The target was a bacterial core-binding (CB) domain-containing protein, or possibly a single domain of it.

Target sequence: MCCTASKEAVHRTVQSYRDAWRLFLRFTAKRRKRPVADLELEDFTEADVLSFLNHIEHERHSTTITRNCRLAALRSFFSFVAEHEPLAAKQCAEVLHVPFKLAWLDSL

Starting nanobody, numbered sequentially along the chain: QVQLVESGGGSVQAGGSLRLSCAASGSNASKYTLGWYRQAPGKQRELVAAISSRGRTLYADFVKGRFTISRDNAKNTVYLQMNSLKPEDTAVYYCKAINILELADGDDIDYWGQGTQVTVSS

Here is the predicted structure of the unmutated complex.
């Protein structure tokens, strides 16, 4: 479960988010019909994150809890990006507007 | 792997001007965001200005229009034009190159130059 991690898996924040970033990057490149090499960090939008999350839910039948854990991983990644690439900070803040779903809504 | 070579530092009187240059080399250097950071003795390294591969810019608040960052993608070189220099601008200035997308390939995402000294005397 993404909310339960070993100490080694959390030791390097960059390593722990690399796979999530690769998945998001590949999905977005495919959706936009452009090679990864032609994309730049400033191209990614809130809509790209929403599309990725909807894809994960549709293809993997993920629950709201699983979706929120994946969104949390992406939010942590974009926070790391904002610390290391200040020019992207405003873009990262806009991506962070993607809301978590309320888990109790799945039970209604 | 990107290598960065800074030049253009030196000593100048307050109110004067300097132009820093940083040449970036490497197969993907044109896709990196380039920037200038500075570190005065006893202080933490701080952002001065950054410019994306597409020319979008960001300046630290203390710049207040005195510095201009620019890049020449054909030469993979970033410049910092520094005008109206003040003694508090005295620091070692470092060039930085970053491309967060390199993380997907398991590569290092940022590179630093060796730094160039800027000294502004009153």
């Amino acid at each position: 479960m993404c909310c339960t991690a070993s100490k080694e898996a959390v030791h390097r924040t960059v390593q722990s988010y690399r796979d999530a970033w690769r998945l998001f990057l590949r999905f977005t490149a495919k959706r936009r019909k452009r090679p990864v090499a032609d994309l730049e960090l400033e191209d990614f939008t809130e809509a790209d994150v929403l599309s990725f999350l909807n894809h994960i839910e549709h293809e993997r039948h993920s629950t709201t809890i699983t979706r929120n854990c994946r969104l949390a991983a992406l939010r942590s990644f974009f926070s790391f990006v904002a610390e290391h690439e200040p020019l992207a900070a405003k873009q990262c803040a806009e991506v962070l507007h993607v809301p978590f779903k309320l888990a109790w809504l799945d039970s209604l | 792997q990107v290598q960065l070579v800074e030049s253009g530092g030196g000593s100048v009187q307050a109110g004067g001007s300097l132009r820093l240059s940083c040449a970036a080399s490497g197969s993907n250097a044109s896709k990196y965001t380039l920037g200038w950071y500075r570190q005065a003795p006893g202080k933490q390294r701080e952002l001065v200005a950054a410019i994306s591969s597409r020319g979008r810019t960001l300046y630290a608040d203390f710049v207040k229009g005195r510095f201009t960052i620019s890049r020449d993608n054909a030469k993979n070189t970033v410049y910092l034009q520094m005008n109206s220099l003040k003694p508090e601008d005295t620091a070692v200035y470092y060039c930085k190159a970053i491309n967060i997308l390199e993380l997907a390939d398991g590569d290092d995402i940022d590179y630093w130059g060796q730094g160039t000294q800027v000294t502004v005397s009153s």

All structures and effects on binding are computed predictions, not measurements.

## Mutant 1

With Lys31Leu and Arg54Phe, the binder ranked far below the starting design in predicted binding. Lys31 in CDR1 had hydrogen-bonded to the backbone of target Ala37, and Arg54 in CDR2 had formed salt bridges with target Glu40, Glu42 and Asp43. The mutant could not be placed reliably, perhaps because hydrophobic side chains cannot replace these polar bonds.

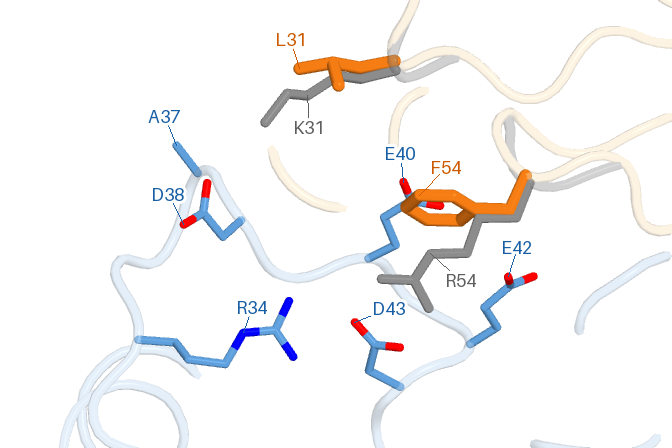
Lys31Leu and Arg54Phe overlaid on the earlier pose near target Ala37, Glu40, Glu42 and Asp43, with old side chains gray, new ones orange and target residues blue. These views use one predicted model apiece and draw its polar contacts as dashes; the text follows the consensus of the predictions, so the two can differ.

## Mutant 2

The CDR3 mutant Ile98Leu, Leu103Gly, Asp105Pro was predicted to bind more tightly than the starting design. Asp105 had lacked a steady partner, whereas proline rested against target Tyr17, Arg18, Trp21 and Phe77. Gly103 gave up leucine's contacts with target Val14 and Phe77, while Leu98 stayed against target Glu85. Proline's nonpolar ring plausibly suited the aromatic patch, though its contribution was not isolated. All three mutations were kept.

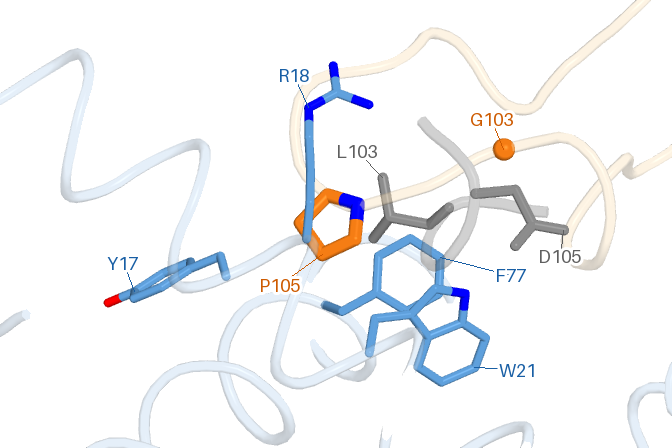
Asp105Pro and Leu103Gly near target Tyr17, Arg18, Trp21 and Phe77, with the old binder overlaid on the new pose.

## Mutant 3

Together, Arg54His, Leu98Phe and Ala104Asp greatly hindered predicted binding relative to the best design so far. No dependable pose emerged. Histidine, shorter and mostly uncharged, probably could not sustain Arg54's salt bridges, but the changes beside target Glu85 (position 98) and Arg18 (position 104) may also have mattered.

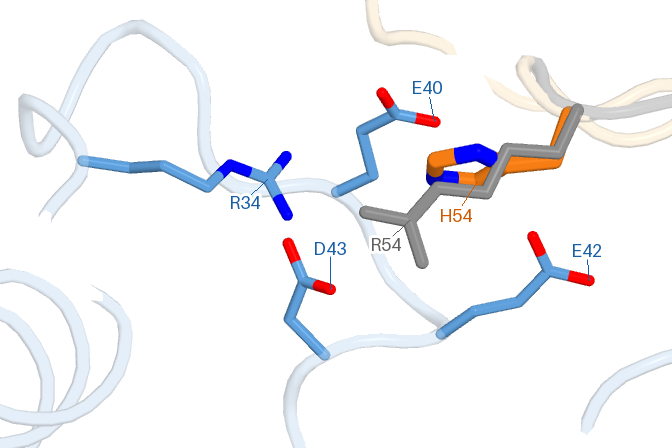
Arg54His overlaid on the earlier pose near target Glu40, Glu42 and Asp43.

## Mutant 4

With Thr33Ser, the binder's expected binding fell below that of the best design so far. In CDR1, threonine had packed against target Glu85, and serine hydrogen-bonded to it instead. Binder Lys96 also lost its salt bridge to that glutamate. Threonine's methyl group may have helped hold this region in place.

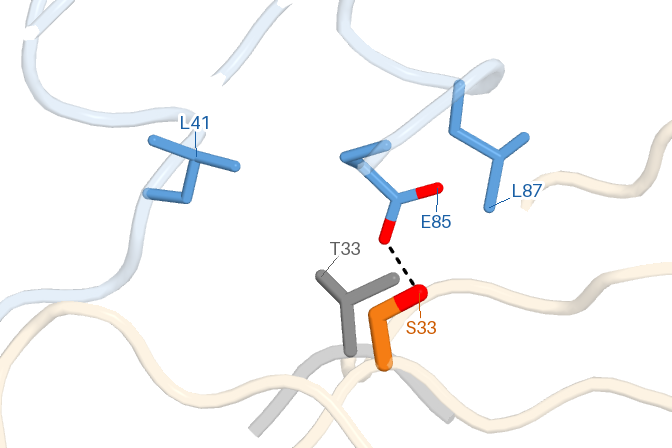
Thr33Ser near target Leu41, Glu85 and Leu87.

## Mutant 5

The Thr33Ala mutant was predicted to bind far less tightly than the best design so far, and its placement was uncertain. Alanine lacks both the methyl branch and the hydroxyl of threonine. Since serine had cost less, both groups probably counted beside target Glu85.

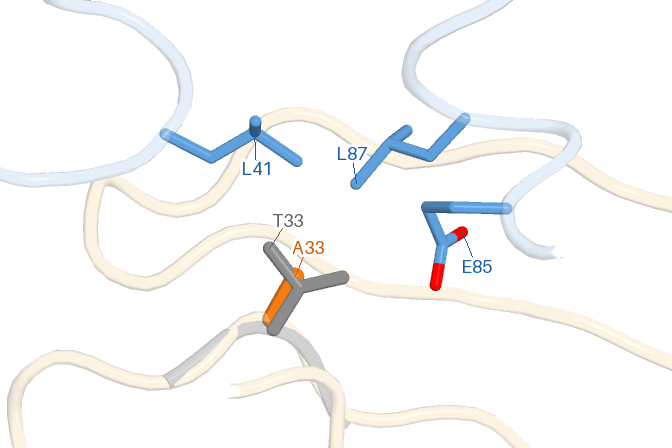
Thr33Ala near target Leu41, Glu85 and Leu87.

## Mutant 6

For this binder, Asp107Val in CDR3 helped predicted binding and was carried forward. Aspartate had formed a salt bridge with target Arg18, whereas valine only grazed Arg18 and Phe80. Elsewhere, binder Ile100 regained contact with target Val81, and Pro105 lost contact with target Trp21. These contacts did not clearly explain the gain.

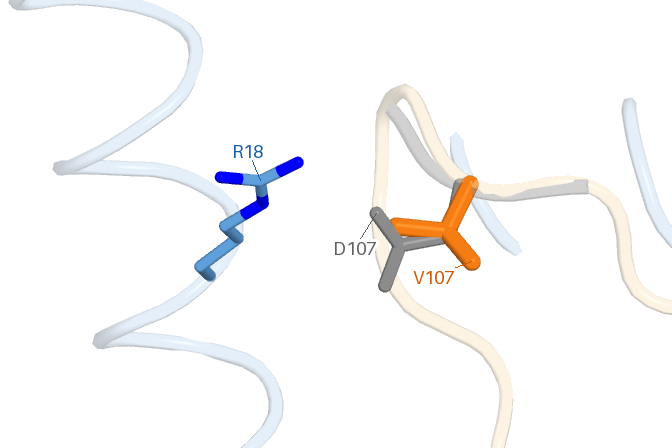
Asp107Val beside target Arg18.

## Mutant 7

With Ile51Val, Arg56Met and Thr57Val in CDR2, the binder ranked below the best design so far in modelled binding. Positions 51 and 57 only brushed target Leu87, before and after. Met56 still leaned on Leu87 but lacked arginine's hydrogen bond to its backbone and salt bridge to target Glu42. Those losses were a plausible cause, although some CDR3 packing also disappeared.

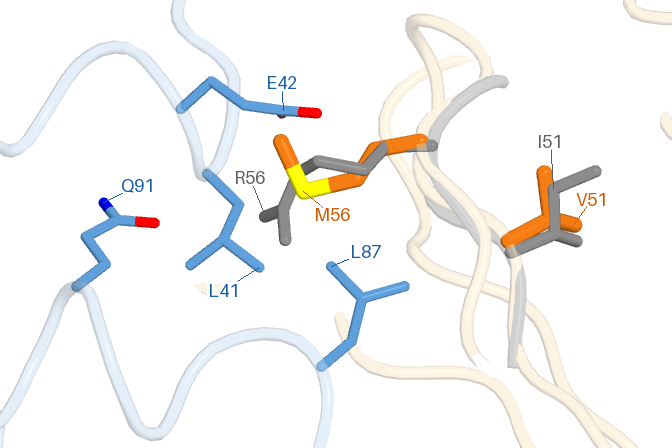
Arg56Met and Ile51Val near target Glu42 and Leu87.

## Mutant 8

The Ser52Lys, Lys96Phe, Val107Ser mutant was expected to bind much less tightly than the best design so far, and it had no reliable pose. Ser52 had hydrogen-bonded to target Glu42, while Lys96 had bonded to target Glu85 and the His84 backbone. Lysine may have crowded position 52, and phenylalanine could form neither of Lys96's bonds. Val107 had had little contact to lose.

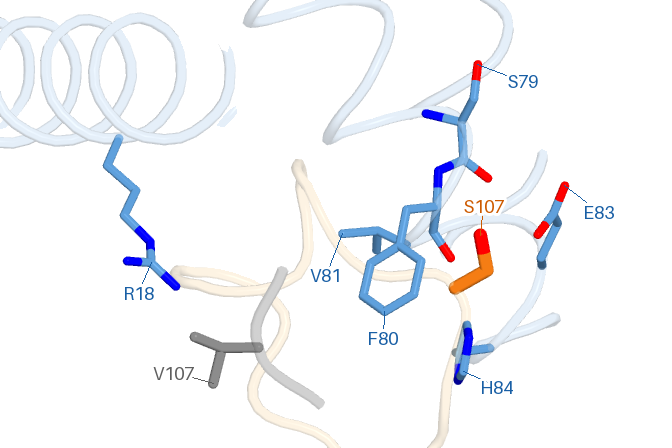
Val107Ser overlaid on the earlier pose near target Arg18 and Phe80.

## Mutant 9

Ala104Leu in CDR3 hindered predicted binding relative to the best design so far. Leucine lay against target Arg18, as alanine had, but binder Leu98 and Ile100 lost contact with target His84 and Val81, respectively. The bulkier side chain may have nudged the loop out of place.

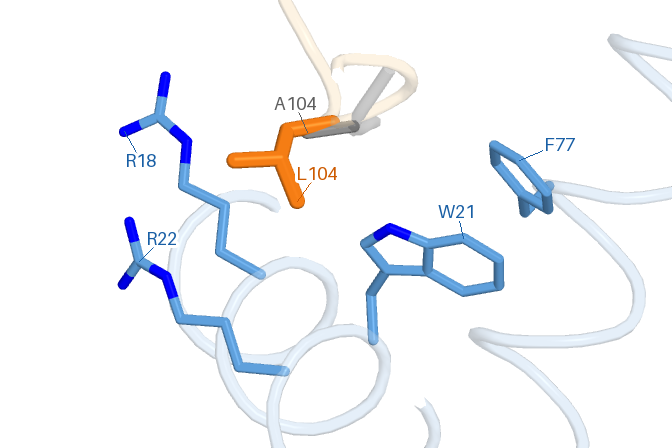
Ala104Leu near target Arg18, Trp21, Arg22 and Phe77.

## Mutant 10

With Leu101Pro and Val107Glu, the binder rose above the best design so far in predicted binding, and both mutations were kept. Leu101 had packed against target Ala37, Leu39 and Phe44, whereas the backbone of Pro101 accepted a hydrogen bond from target Trp21. Glu107 restored a salt bridge to target Arg18, and binder Pro105 again touched Trp21. Proline may have stiffened CDR3, and glutamate may have reached Arg18 more comfortably than the original aspartate, but neither was tested alone.

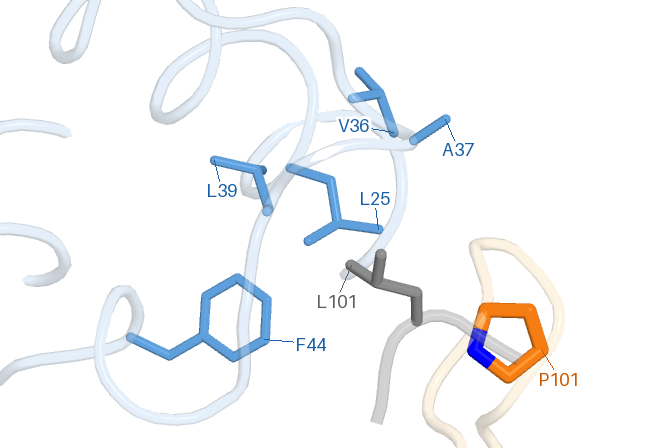
Leu101Pro near target Leu25, Ala37, Leu39 and Phe44.

## Mutant 11

The Glu102Ile, Ala104Leu mutant was predicted to bind less tightly than the best design so far. In CDR3, Glu102 had lain against target Arg22 and Leu25 and formed a salt bridge with Arg26, but isoleucine found no lasting partner. Position 104 traded target Phe77 for Arg18 and Arg22. Either the lost charge or the added bulk could have been responsible.

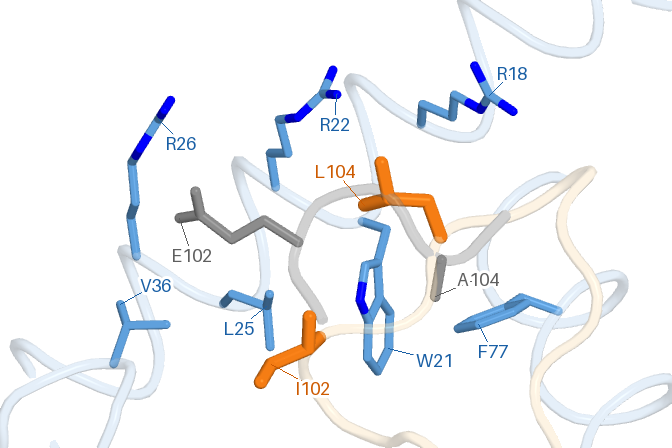
Glu102Ile and Ala104Leu near target Arg18, Arg22, Leu25, Arg26 and Phe77.

## Mutant 12

Combining Thr33Ser with Glu102Ile severely hindered computed binding relative to the best design so far. Ser33 again hydrogen-bonded to target Glu85, and binder Lys96 again lost its salt bridge there. Ile102 settled against target Phe44, away from Arg26, and binder Pro101 lost its bond to target Trp21. Disturbing two polar sites at once probably compounded the cost.

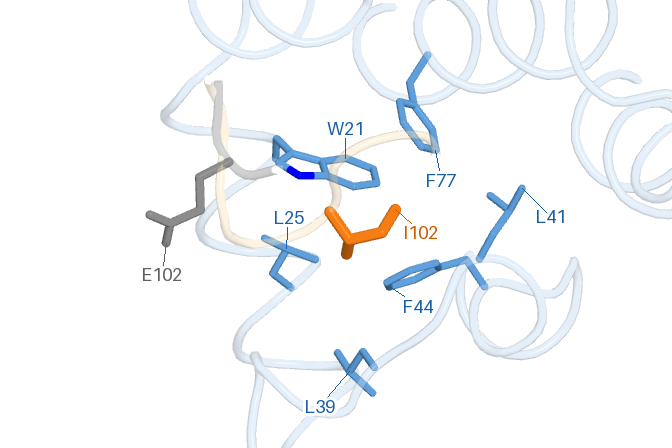
Glu102Ile near target Trp21, Leu25 and Phe44, with the old binder overlaid on the new pose.

## Mutant 13

With Ala104Leu alone, the binder ranked below the best design so far in expected binding. Alanine had touched target Phe77, whereas leucine met Arg18, and binder Ile109 lost contact with target His84. As in mutant 9, the loop seemed to fit better with the smaller residue.

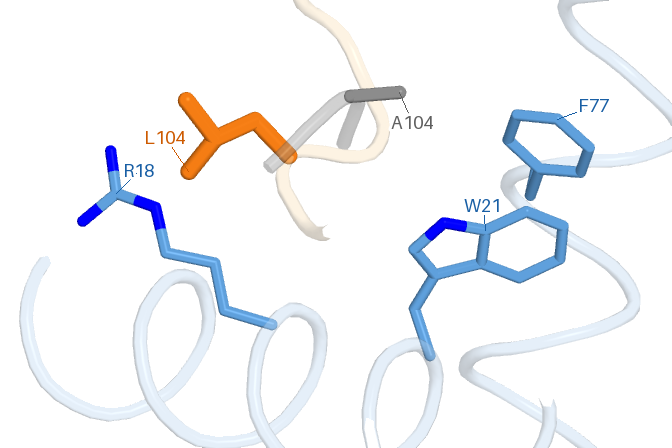
Ala104Leu near target Arg18, Trp21 and Phe77.

## Mutant 14

The Arg54Tyr, Arg56Ser, Leu58Ile mutant was predicted to bind far less tightly than the best design so far. Its position on the target was unresolved. Removing both CDR2 arginines presumably left target Glu40, Glu42 and Asp43 short of positive partners. Isoleucine might also have disturbed Leu58's fit against target Pro86 and Leu87.

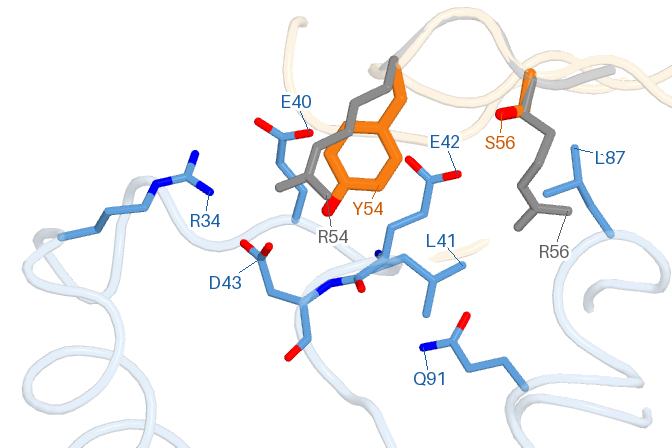
Arg54Tyr and Arg56Ser overlaid on the earlier pose near target Glu40, Glu42, Asp43 and Leu87.

## Mutant 15

The pair Ala104Leu and Asp108Ser weakened modelled binding relative to the best design so far. Position 108 had no steady contact in either form. Leu104 again met target Arg18 instead of Phe77, while binder Pro105 lost its Phe77 contact and its backbone hydrogen bond to Arg18. Leucine alone had been unfavorable, so it probably accounted for the decline.

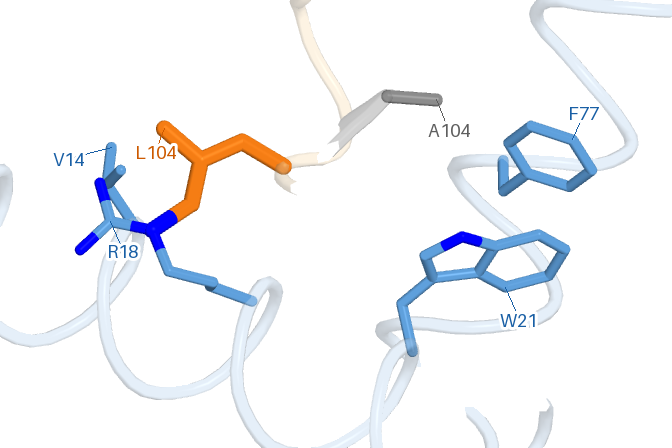
Ala104Leu near target Arg18, Trp21 and Phe77.

## Mutant 16

With Arg54Tyr, Glu102Trp and Ala104Val, the binder fell far below the best design so far in predicted binding and could not be positioned with confidence. Uncharged aromatics replaced the partners of the target's acidic cluster and of its Arg26, while valine added bulk where alanine had met target Phe77. Any of these could have contributed.

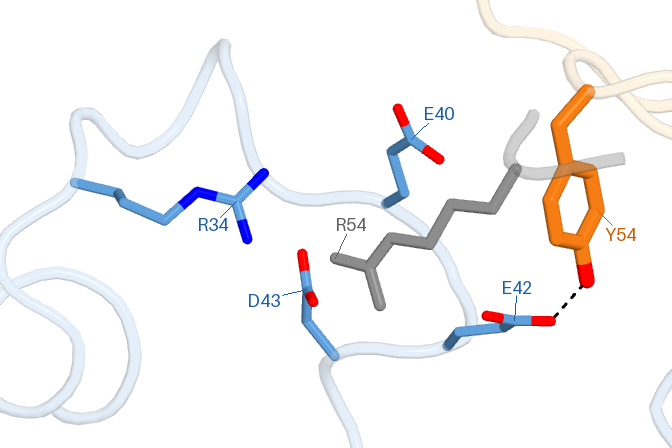
Arg54Tyr near target Glu40, Glu42 and Asp43.

## What the predictions favored

The best design overall was mutant 10, which was predicted to bind far better than the start. It carried Ile98Leu, Leu101Pro, Leu103Gly, Asp105Pro and Asp107Glu.

Final sequence: QVQLVESGGGSVQAGGSLRLSCAASGSNASKYTLGWYRQAPGKQRELVAAISSRGRTLYADFVKGRFTISRDNAKNTVYLQMNSLKPEDTAVYYCKALNIPEGAPGEDIDYWGQGTQVTVSS

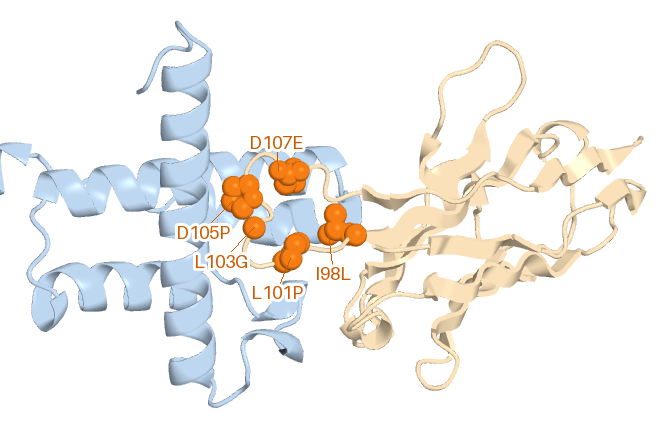
The final complex, with the target pale blue, the binder pale orange and side chains that differ from the start as orange spheres.

The predictions favored binder Arg54 and Arg56, supported by Ser52 and Ser53, opposite the target's acidic Glu40, Glu42 and Asp43. Every mutant that lost either arginine fared worse, although each carried other mutations too. Beside target Glu85, threonine at binder position 33 outperformed serine and alanine, and Lys96 supplied a complementary charge. Binder Leu58 provided nonpolar contact with target Pro86 and Leu87.

In CDR3, the favored design placed nonpolar Ile100, Pro105 and Ile109 against the target surface around Trp21, Phe77 and Phe80, with Pro101 bonded to Trp21 through its backbone. Binder Glu102 and Glu107 paired with target Arg26 and Arg18, though position 107 did not strictly need a charge. The predictions argued against shrinking Thr33, enlarging Ala104, and replacing the charged residues at binder positions 54, 56, 96 and 102 with hydrophobic ones.